# Fitting a minibinder to a transglycosylase helix

The surface this binder covers, on a transglycosylase from Paracoccaceae, is mostly one helix and the loop leading into it. Valine and leucine side chains form a greasy patch there, bordered by largely acidic residues. The binder, 90 residues long, lays its second and third helices against it.

Target: MKTWFALAALAVLTACGGGGDDHVQVERLYPGETVEMRLLIEDAADELDIPEALLHRVIQRESDYRANARNGPYYGLMQILPQTARTMGFRGEPRELLDPRVNLRYAGRYLRGAWLVADGDMDDAVMHYARGYYYTARDRCMLVETGLAQREVNRRCR

Starting binder: MEEKRREAEKLWEEARSLLPNISEPELRQAAKLLLEKAKKAIETGSEKDYEKLKRRLEKAKEVYRASGSNSKAFEEILALVEELIEVLGG

Here is the predicted structure of the unmutated complex.
Amino acid sequence: MKTWFALAALAVLTACGGGGDDHVQVERLYPGETVEMRLLIEDAADELDIPEALLHRVIQRESDYRANARNGPYYGLMQILPQTARTMGFRGEPRELLDPRVNLRYAGRYLRGAWLVADGDMDDAVMHYARGYYYTARDRCMLVETGLAQREVNRRCR
Amino acid sequence: MEEKRREAEKLWEEARSLLPNISEPELRQAAKLLLEKAKKAIETGSEKDYEKLKRRLEKAKEVYRASGSNSKAFEEILALVEELIEVLGG
């Protein structure tokens, strides 16, 4: 029963277009998602080199695709703290994080760090994004790789 | 190589000039992303960015097919980017 959000998802094979051997199709949108949003998410996943499904899971959990979402100090599509975004290189005003392109760029970088720490485990990546991963990254000599610091703090990593 | 880059830049500028003529939001977004990848491929000349451009073109065609729209501007952008890809990659 609880099984599967089943991502079976991927089993979502739909009408292959009637076109030729080129079986390219637009996948089904999730509730709340627009075609424009899907295009941004796909581009972000490609630029960040992370699974698109990972972005979807985080976005669904954080805002359900509402780019203008605000919950306490958290902003936008991926509910990022402005300070976290600044660590990932953001230099604008916090309200700019309500722009889904800006949010995907900087919160996406943070999610990529979680993905790297998770070493290919989707559930762990979602958890690390939600809870923070500084100490895990520090202990694994990954502060530079994840963008959390300019150099490693543990001497063994240097 | 500089000649190819200059030709690609001309094609890119022509395609960009057509963006205002696309009324459908999803098509305009697809065209914007396509042109961003084309510009990147021109700027870097890298195989990685060239391959990303080709994948983005395929996605843009998919969006167009799914839209059911008749956007001449979008079709012209697709054709210009196809020519741009030929210029860059041969």
């Amino acid at each position: 029963m609880k099984t599967w959000f089943a991502l079976a998802a991927l089993a979502v094979l739909t009408a292959c277009g009637g076109g030729g051997d080129d079986h390219v199709q637009v996948e089904r949108l999730y509730p709340g998602e627009t075609v424009e949003m899907r295009l941004l998410i796909e581009d972000a996943a490609d630029e960040l080199d992370i699974p698109e499904a990972l972005l979807h899971r985080v976005i669904q959990r954080e805002s359900d695709y509402r780019a203008n979402a605000r919950n306490g100090p958290y902003y936008g599509l991926m509910q990022i703290l402005p300070q976290t975004a600044r660590t990932m290189g953001f230099r604008g005003e916090p309200r700019e994080l309500l722009d889904p392109r800006v949010n995907l760029r900087y919160a996406g970088r943070y999610l990529r760090g979680a993905w790297l720490v998770a070493d290919g485990d989707m559930d762990d990546a979602v958890m690390h994004y939600a809870r923070g991963y500084y100490y895990t990254a520090r202990d694994r000599c990954m502060l530079v790789e994840t963008g959390l610091a300019q150099r490693e703090v543990n001497r063994r990593c240097r | 190589m500089e000649e190819k880059r200059r030709e690609a830049e001309k094609l890119w500028e022509e395609a960009r000039s057509l963006l205002p003529n696309i009324s459908e939001p999803e098509l305009r977004q697809a065209a914007k992303l396509l042109l961003e990848k084309a510009k990147k491929a021109i700027e870097t000349g890298s195989e990685k960015d060239y391959e990303k451009l080709k994948r983005r073109l395929e996605k843009a065609k998919e969006v167009y097919r799914a839209s059911g729209s008749n956007s001449k501007a979008f079709e012209e952008i697709l054709a210009l980017v196809e020519e741009l890809i030929e210029v860059l990659g041969g």

All structures and outcomes here are computed predictions, and none is an experimental measurement. Each mutant is built on the best design so far and compared with it.

## Around the hydrophobic patch

Binder Glu62 rests against Val24 and Val26 in the target's loop. What does Glu62 to Ser do?

Result: Predicted binding is weaker, and no reliable placement emerges. Serine may be too short to reach the valines.

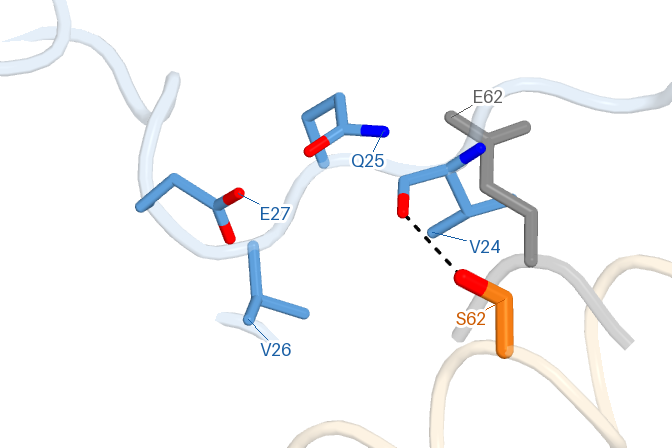
Glu62 to Ser near target Val24 and Val26, with the old side chain gray, the new one orange and target residues blue. The close-ups each come from a single predicted structure, whose polar contacts are dashed; the text counts only contacts that most of the models share.

Binder Val63 touches target Leu39. How does Val63 to Ile fare?

Result: It is predicted to impair binding severely, leaving the binder's position uncertain. The extra carbon may not fit in this arrangement of the helices.

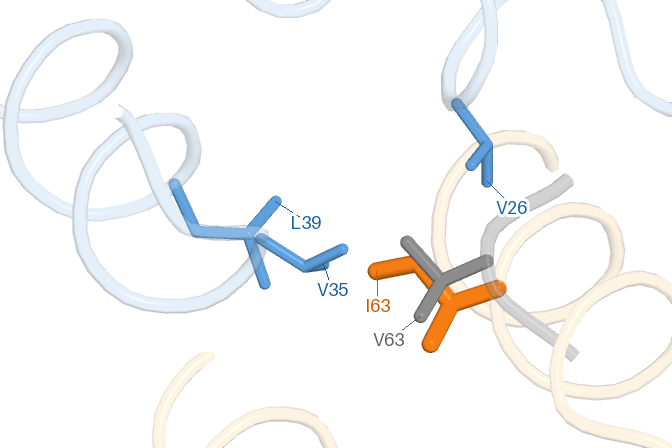
Val63 to Ile, with target Val26, Val35 and Leu39.

Binder Leu33 lies against target Leu39 and Asp43. What about Leu33 to Met?

Result: Predicted binding is much weaker, with no dependable model of the complex. Methionine is also hydrophobic, so leucine's branched shape may matter.

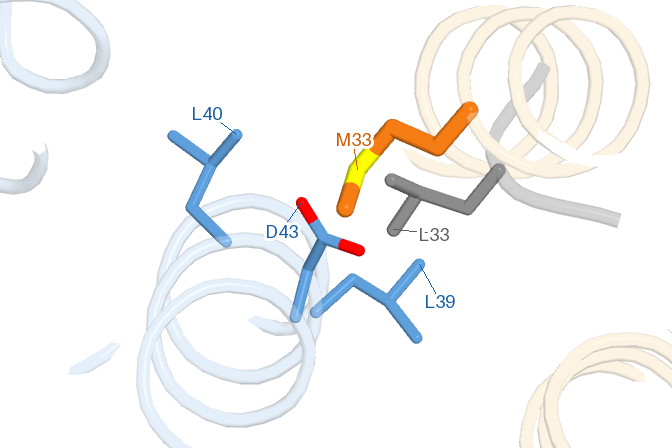
Leu33 to Met, with target Leu39, Leu40 and Asp43.

Binder Arg55 forms a salt bridge with target Asp46. What follows from Arg55 to Tyr?

Result: The replacement is predicted to destabilize the complex, and the docking becomes uncertain. Uncharged tyrosine cannot keep the salt bridge, which likely explains the loss.

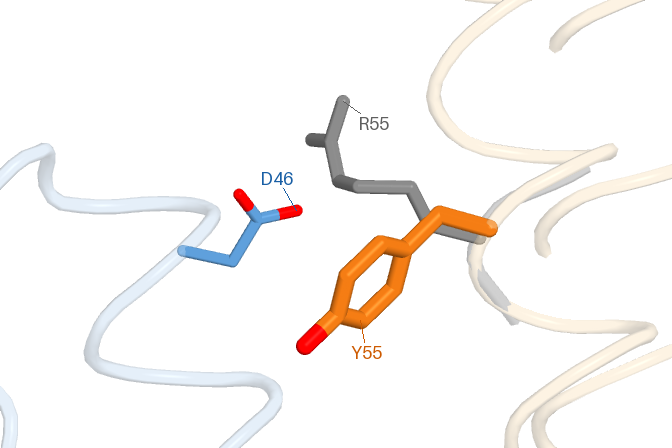
Arg55 to Tyr, overlaid on the earlier design's pose, near target Asp46.

Back at the binder's contact with target Leu39 and Asp43, what does Leu33 to Ser do?

Result: Predicted binding is far weaker, again without a clear placement. Small, polar serine probably leaves the patch poorly covered.

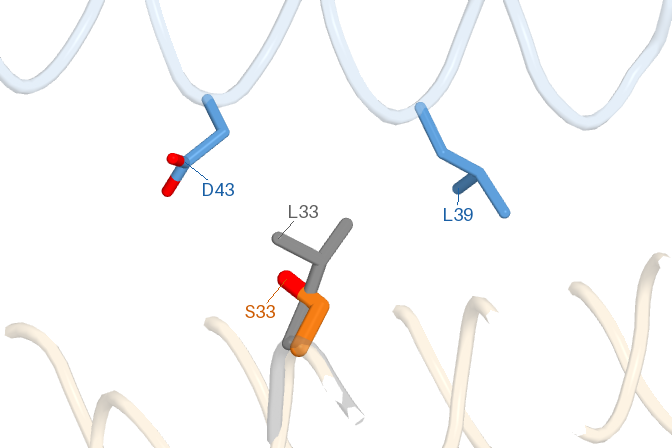
Leu33 to Ser, overlaid on the earlier design's pose, with target Leu39 and Asp43.

## The acidic border

Binder Lys59 touches target Leu39 and pairs with target Glu42. How does Lys59 to Arg compare?

Result: It is predicted to improve binding greatly, and this becomes the best design so far. The binder shifts, and Arg59 keeps the Glu42 bridge while giving up the Leu39 contact. Arginine's broad charged tip offers more hydrogen-bonding options, which may suit this acidic edge.

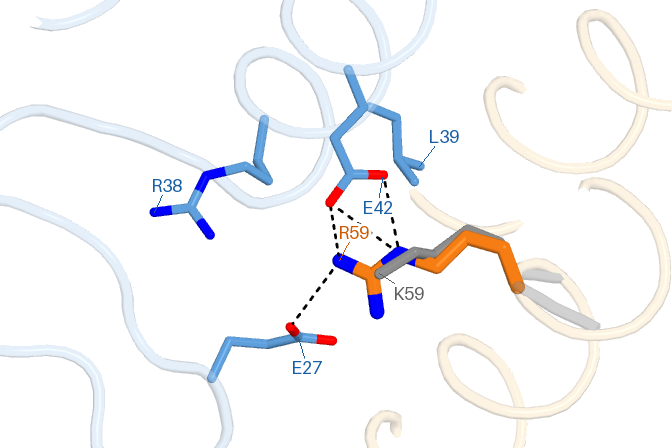
Lys59 to Arg, with the old binder overlaid on the new pose, near target Glu27, Arg38, Leu39 and Glu42.

Binder Glu36 pairs with target Arg101 but sits near the like-charged Asp43. Binder Arg56 bridges target Glu42 and Asp43, while binder Glu62 now lacks a steady partner. What happens with Glu36 to Tyr, Arg56 to Met and Glu62 to Ser together?

Result: The trio is predicted to destabilize the complex badly, and its geometry is unresolved. Lost salt bridges could contribute, but no single replacement can be blamed.

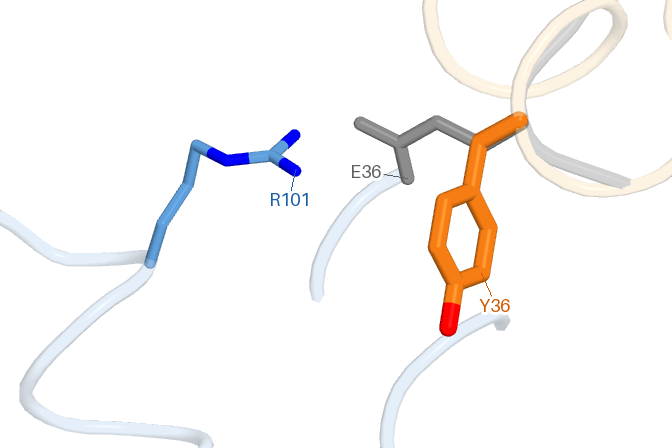
Glu36 to Tyr, overlaid on the earlier design's pose, near target Arg101.

What about Arg56 to Phe alone, at the binder position that bridges target Glu42 and Asp43?

Result: Predicted binding is much weaker. The ring meets target Leu39 and Asp43, and the binder moves. It gains some contacts, including binder Ala60 with target Leu39, but binder Glu26 leaves target Val35 and binder Gln29 leaves target Leu39 and Leu40. With these neighbors, the new packing apparently fails to repay those losses and the two salt bridges.

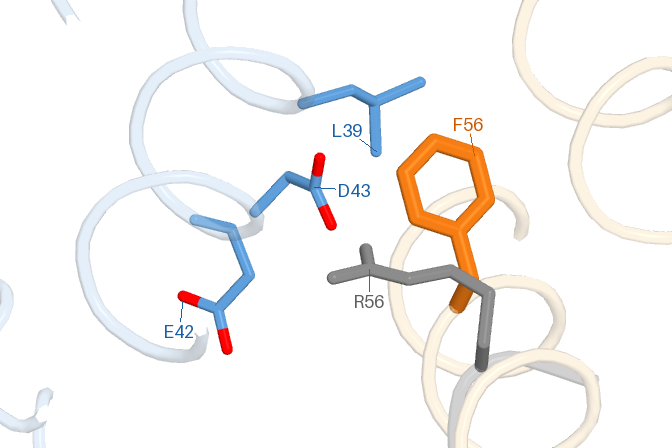
Arg56 to Phe, with target Leu39, Glu42 and Asp43.

## The start of the target helix

Binder Glu26 touches target Val35. What does Glu26 to Asn do?

Result: It is predicted to impair binding. Asn26 still touches Val35, but binder Gln29 loses target Leu39 and Leu40, and binder Lys52 loses its salt bridge to target Glu47. In this pose, asparagine seems to gain nothing that offsets them.

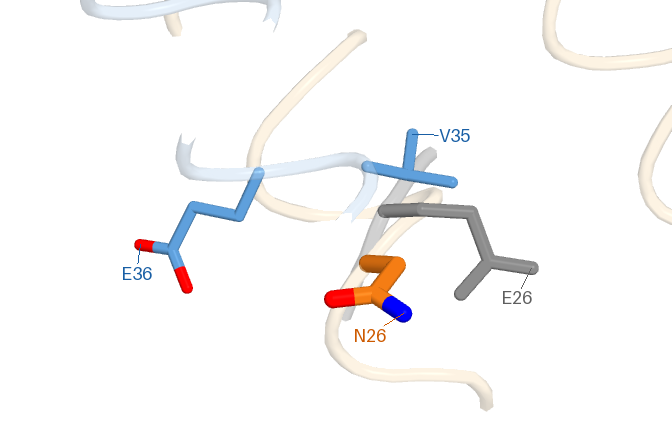
Glu26 to Asn, with target Val35 and Glu36.

At the same spot beside target Val35, how does the binder respond to Glu26 to Lys?

Result: Predicted binding is far weaker, with no trustworthy docking. A positive charge might seem well matched to nearby target Glu36, and the contacts do not explain the drop.

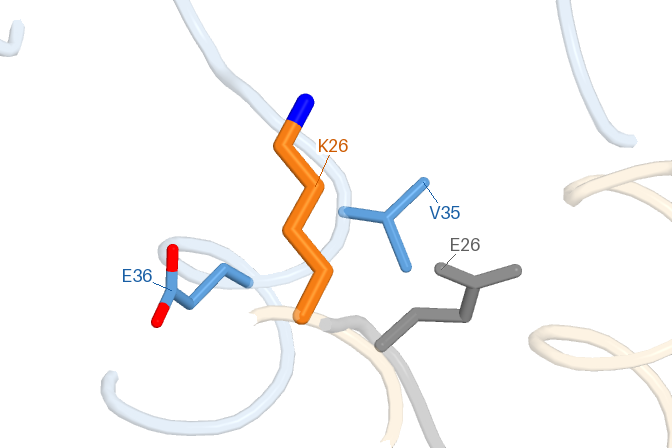
Glu26 to Lys, with target Val35 and Glu36.

Binder Gln29 touches target Glu36, Leu39 and Leu40, binder Ala30 grazes Leu39, and binder Glu36 pairs with target Arg101. What comes of Gln29 to Phe, Ala30 to Val and Glu36 to Ile?

Result: Together they are predicted to impair binding severely. Phe29 keeps target Glu36 and Leu40, Val30 still only brushes Leu39, and Ile36 finds no steady partner. The binder also loses its Glu26 contact with target Val35 and its Leu33 contact with target Asp43. The set may sacrifice a salt bridge for little added packing.

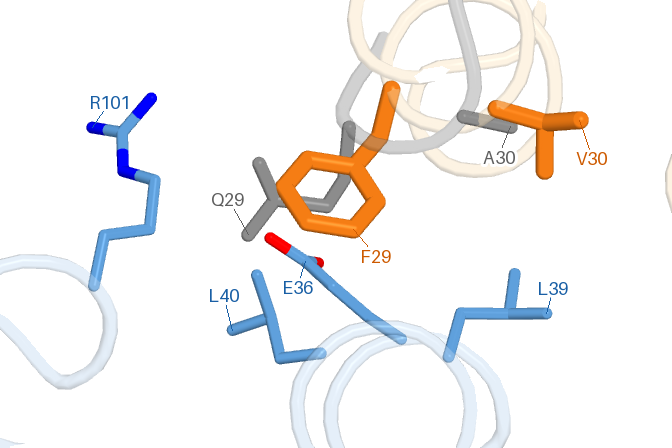
Gln29 to Phe and Ala30 to Val, with target Glu36, Leu39, Leu40 and Arg101.

## Across both binder helices

Binder Gln29, Arg56 and Val63 meet the target around Leu39, with Arg56 bridging Glu42 and Asp43. What do Gln29 to Asn, Arg56 to Phe and Val63 to Ile do together?

Result: They are predicted to stabilize the complex, and all three join Arg59 in the best design so far. The binder settles differently. Asn29 hydrogen-bonds to target Glu36, Phe56 covers Leu39, and Ile63 reaches Val35, Arg38 and Leu39. Binder Glu26 moves to target Thr34, and binder Leu33 leaves target Leu39 and Asp43. Phe56 and Ile63 each did poorly alone, so the gain probably depends on the combination and its new pose.

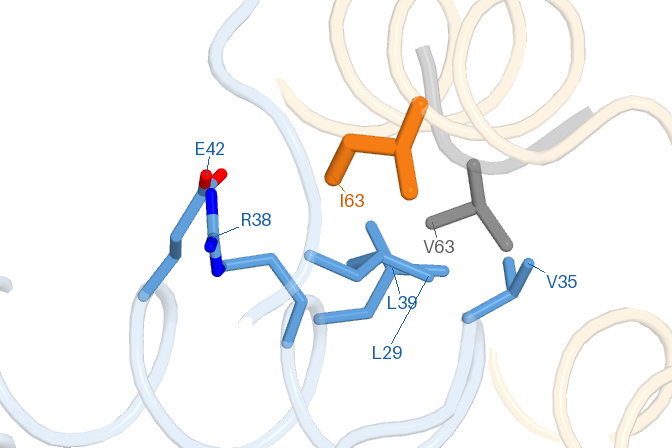
Val63 to Ile, with the old binder overlaid on the new pose, near target Leu29, Val35, Arg38, Leu39 and Glu42.

Binder Glu26 now touches target Thr34. What does Glu26 to Asn do here?

Result: Predicted binding is stronger, so Asn26 enters the best design so far. It keeps Thr34 and adds a hydrogen bond to the backbone of target Val35. The shifted pose likely puts that backbone within reach, which would explain why the same replacement hurt earlier.

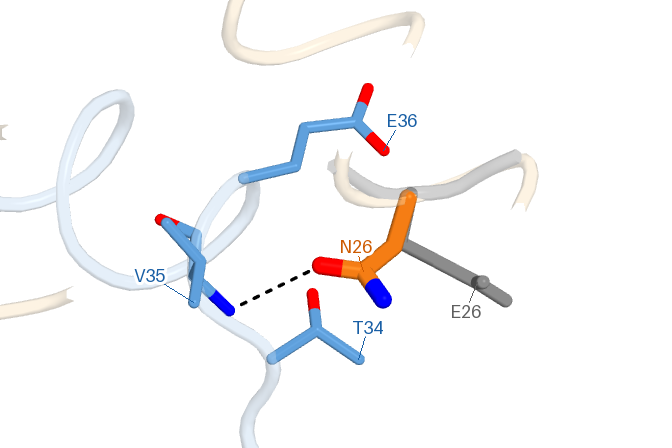
Glu26 to Asn, with target Thr34, Val35 and Glu36.

Binder Ala30 touches target Glu36, binder Leu33 meets target Leu40 and Arg101, and binder Glu36 pairs with Arg101. How do Ala30 to Leu, Leu33 to Glu and Glu36 to Trp fare?

Result: Predicted binding is much weaker, and no convincing complex forms. Crowding, a charge beside Leu40 and the lost salt bridge are all plausible causes that this mutant cannot separate.

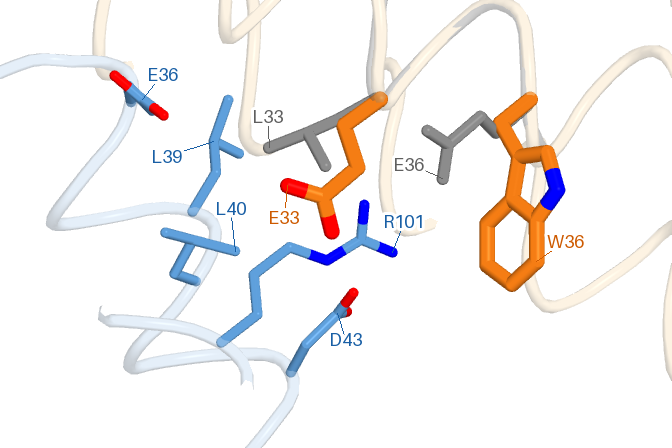
Leu33 to Glu and Glu36 to Trp, overlaid on the earlier design's pose, with target Glu36, Leu39, Leu40, Asp43 and Arg101.

Binder Ser67 only skims target Leu29 and Val35. What about Ser67 to Val?

Result: It is predicted to impair binding. Val67 makes fuller contact with both, and binder Lys52 regains target Glu47, so the contacts do not account for the decline.

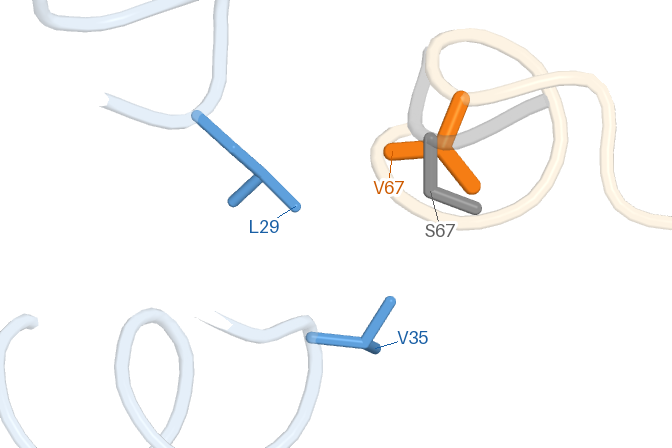
Ser67 to Val, with target Leu29 and Val35.

## What this surface wants

The best design overall carries Glu26 to Asn, Gln29 to Asn, Arg56 to Phe, Lys59 to Arg and Val63 to Ile. Its interface is modelled with confidence, and its predicted binding is far stronger than the starting binder's.

Final binder: MEEKRREAEKLWEEARSLLPNISEPNLRNAAKLLLEKAKKAIETGSEKDYEKLKRFLERAKEIYRASGSNSKAFEEILALVEELIEVLGG

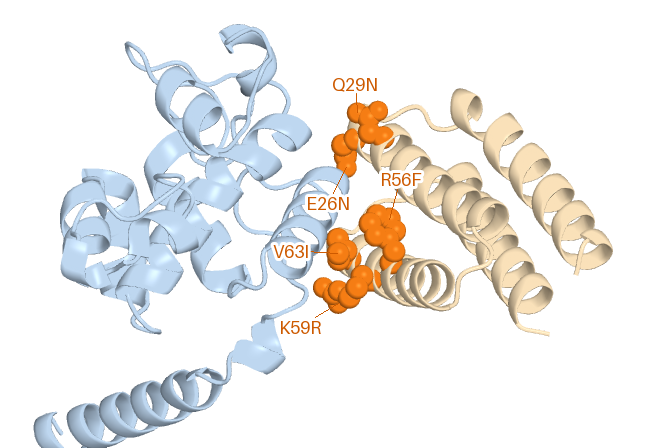
The final complex, with the target pale blue, the binder pale orange and side chains that differ from the start as orange spheres.

The predictions favor a hydrophobic center, with binder Leu27, Phe56, Ala60 and Ile63 covering target Val35 and Leu39, and binder Leu33 against target Leu40. Beside it they favor short amides at binder positions 26 and 29, hydrogen-bonding to the target's Val35 backbone and Glu36. At the rim, complementary charges pair binder Arg59 with target Glu27 and Glu42, binder Lys37 with target Asp43, and binder Glu36 with target Arg101.

On the binder, they argue against replacing Leu33, putting lysine at 26 or valine at 67, and, at least in the starting pose, swapping Arg55 for tyrosine or Glu62 for serine. Every mutant lacking binder Glu36 also does poorly, though each carries other replacements. Finally, Asn26, Phe56 and Ile63 are favored only in the right company, so a side chain has to be judged along with its neighbors and the pose they produce.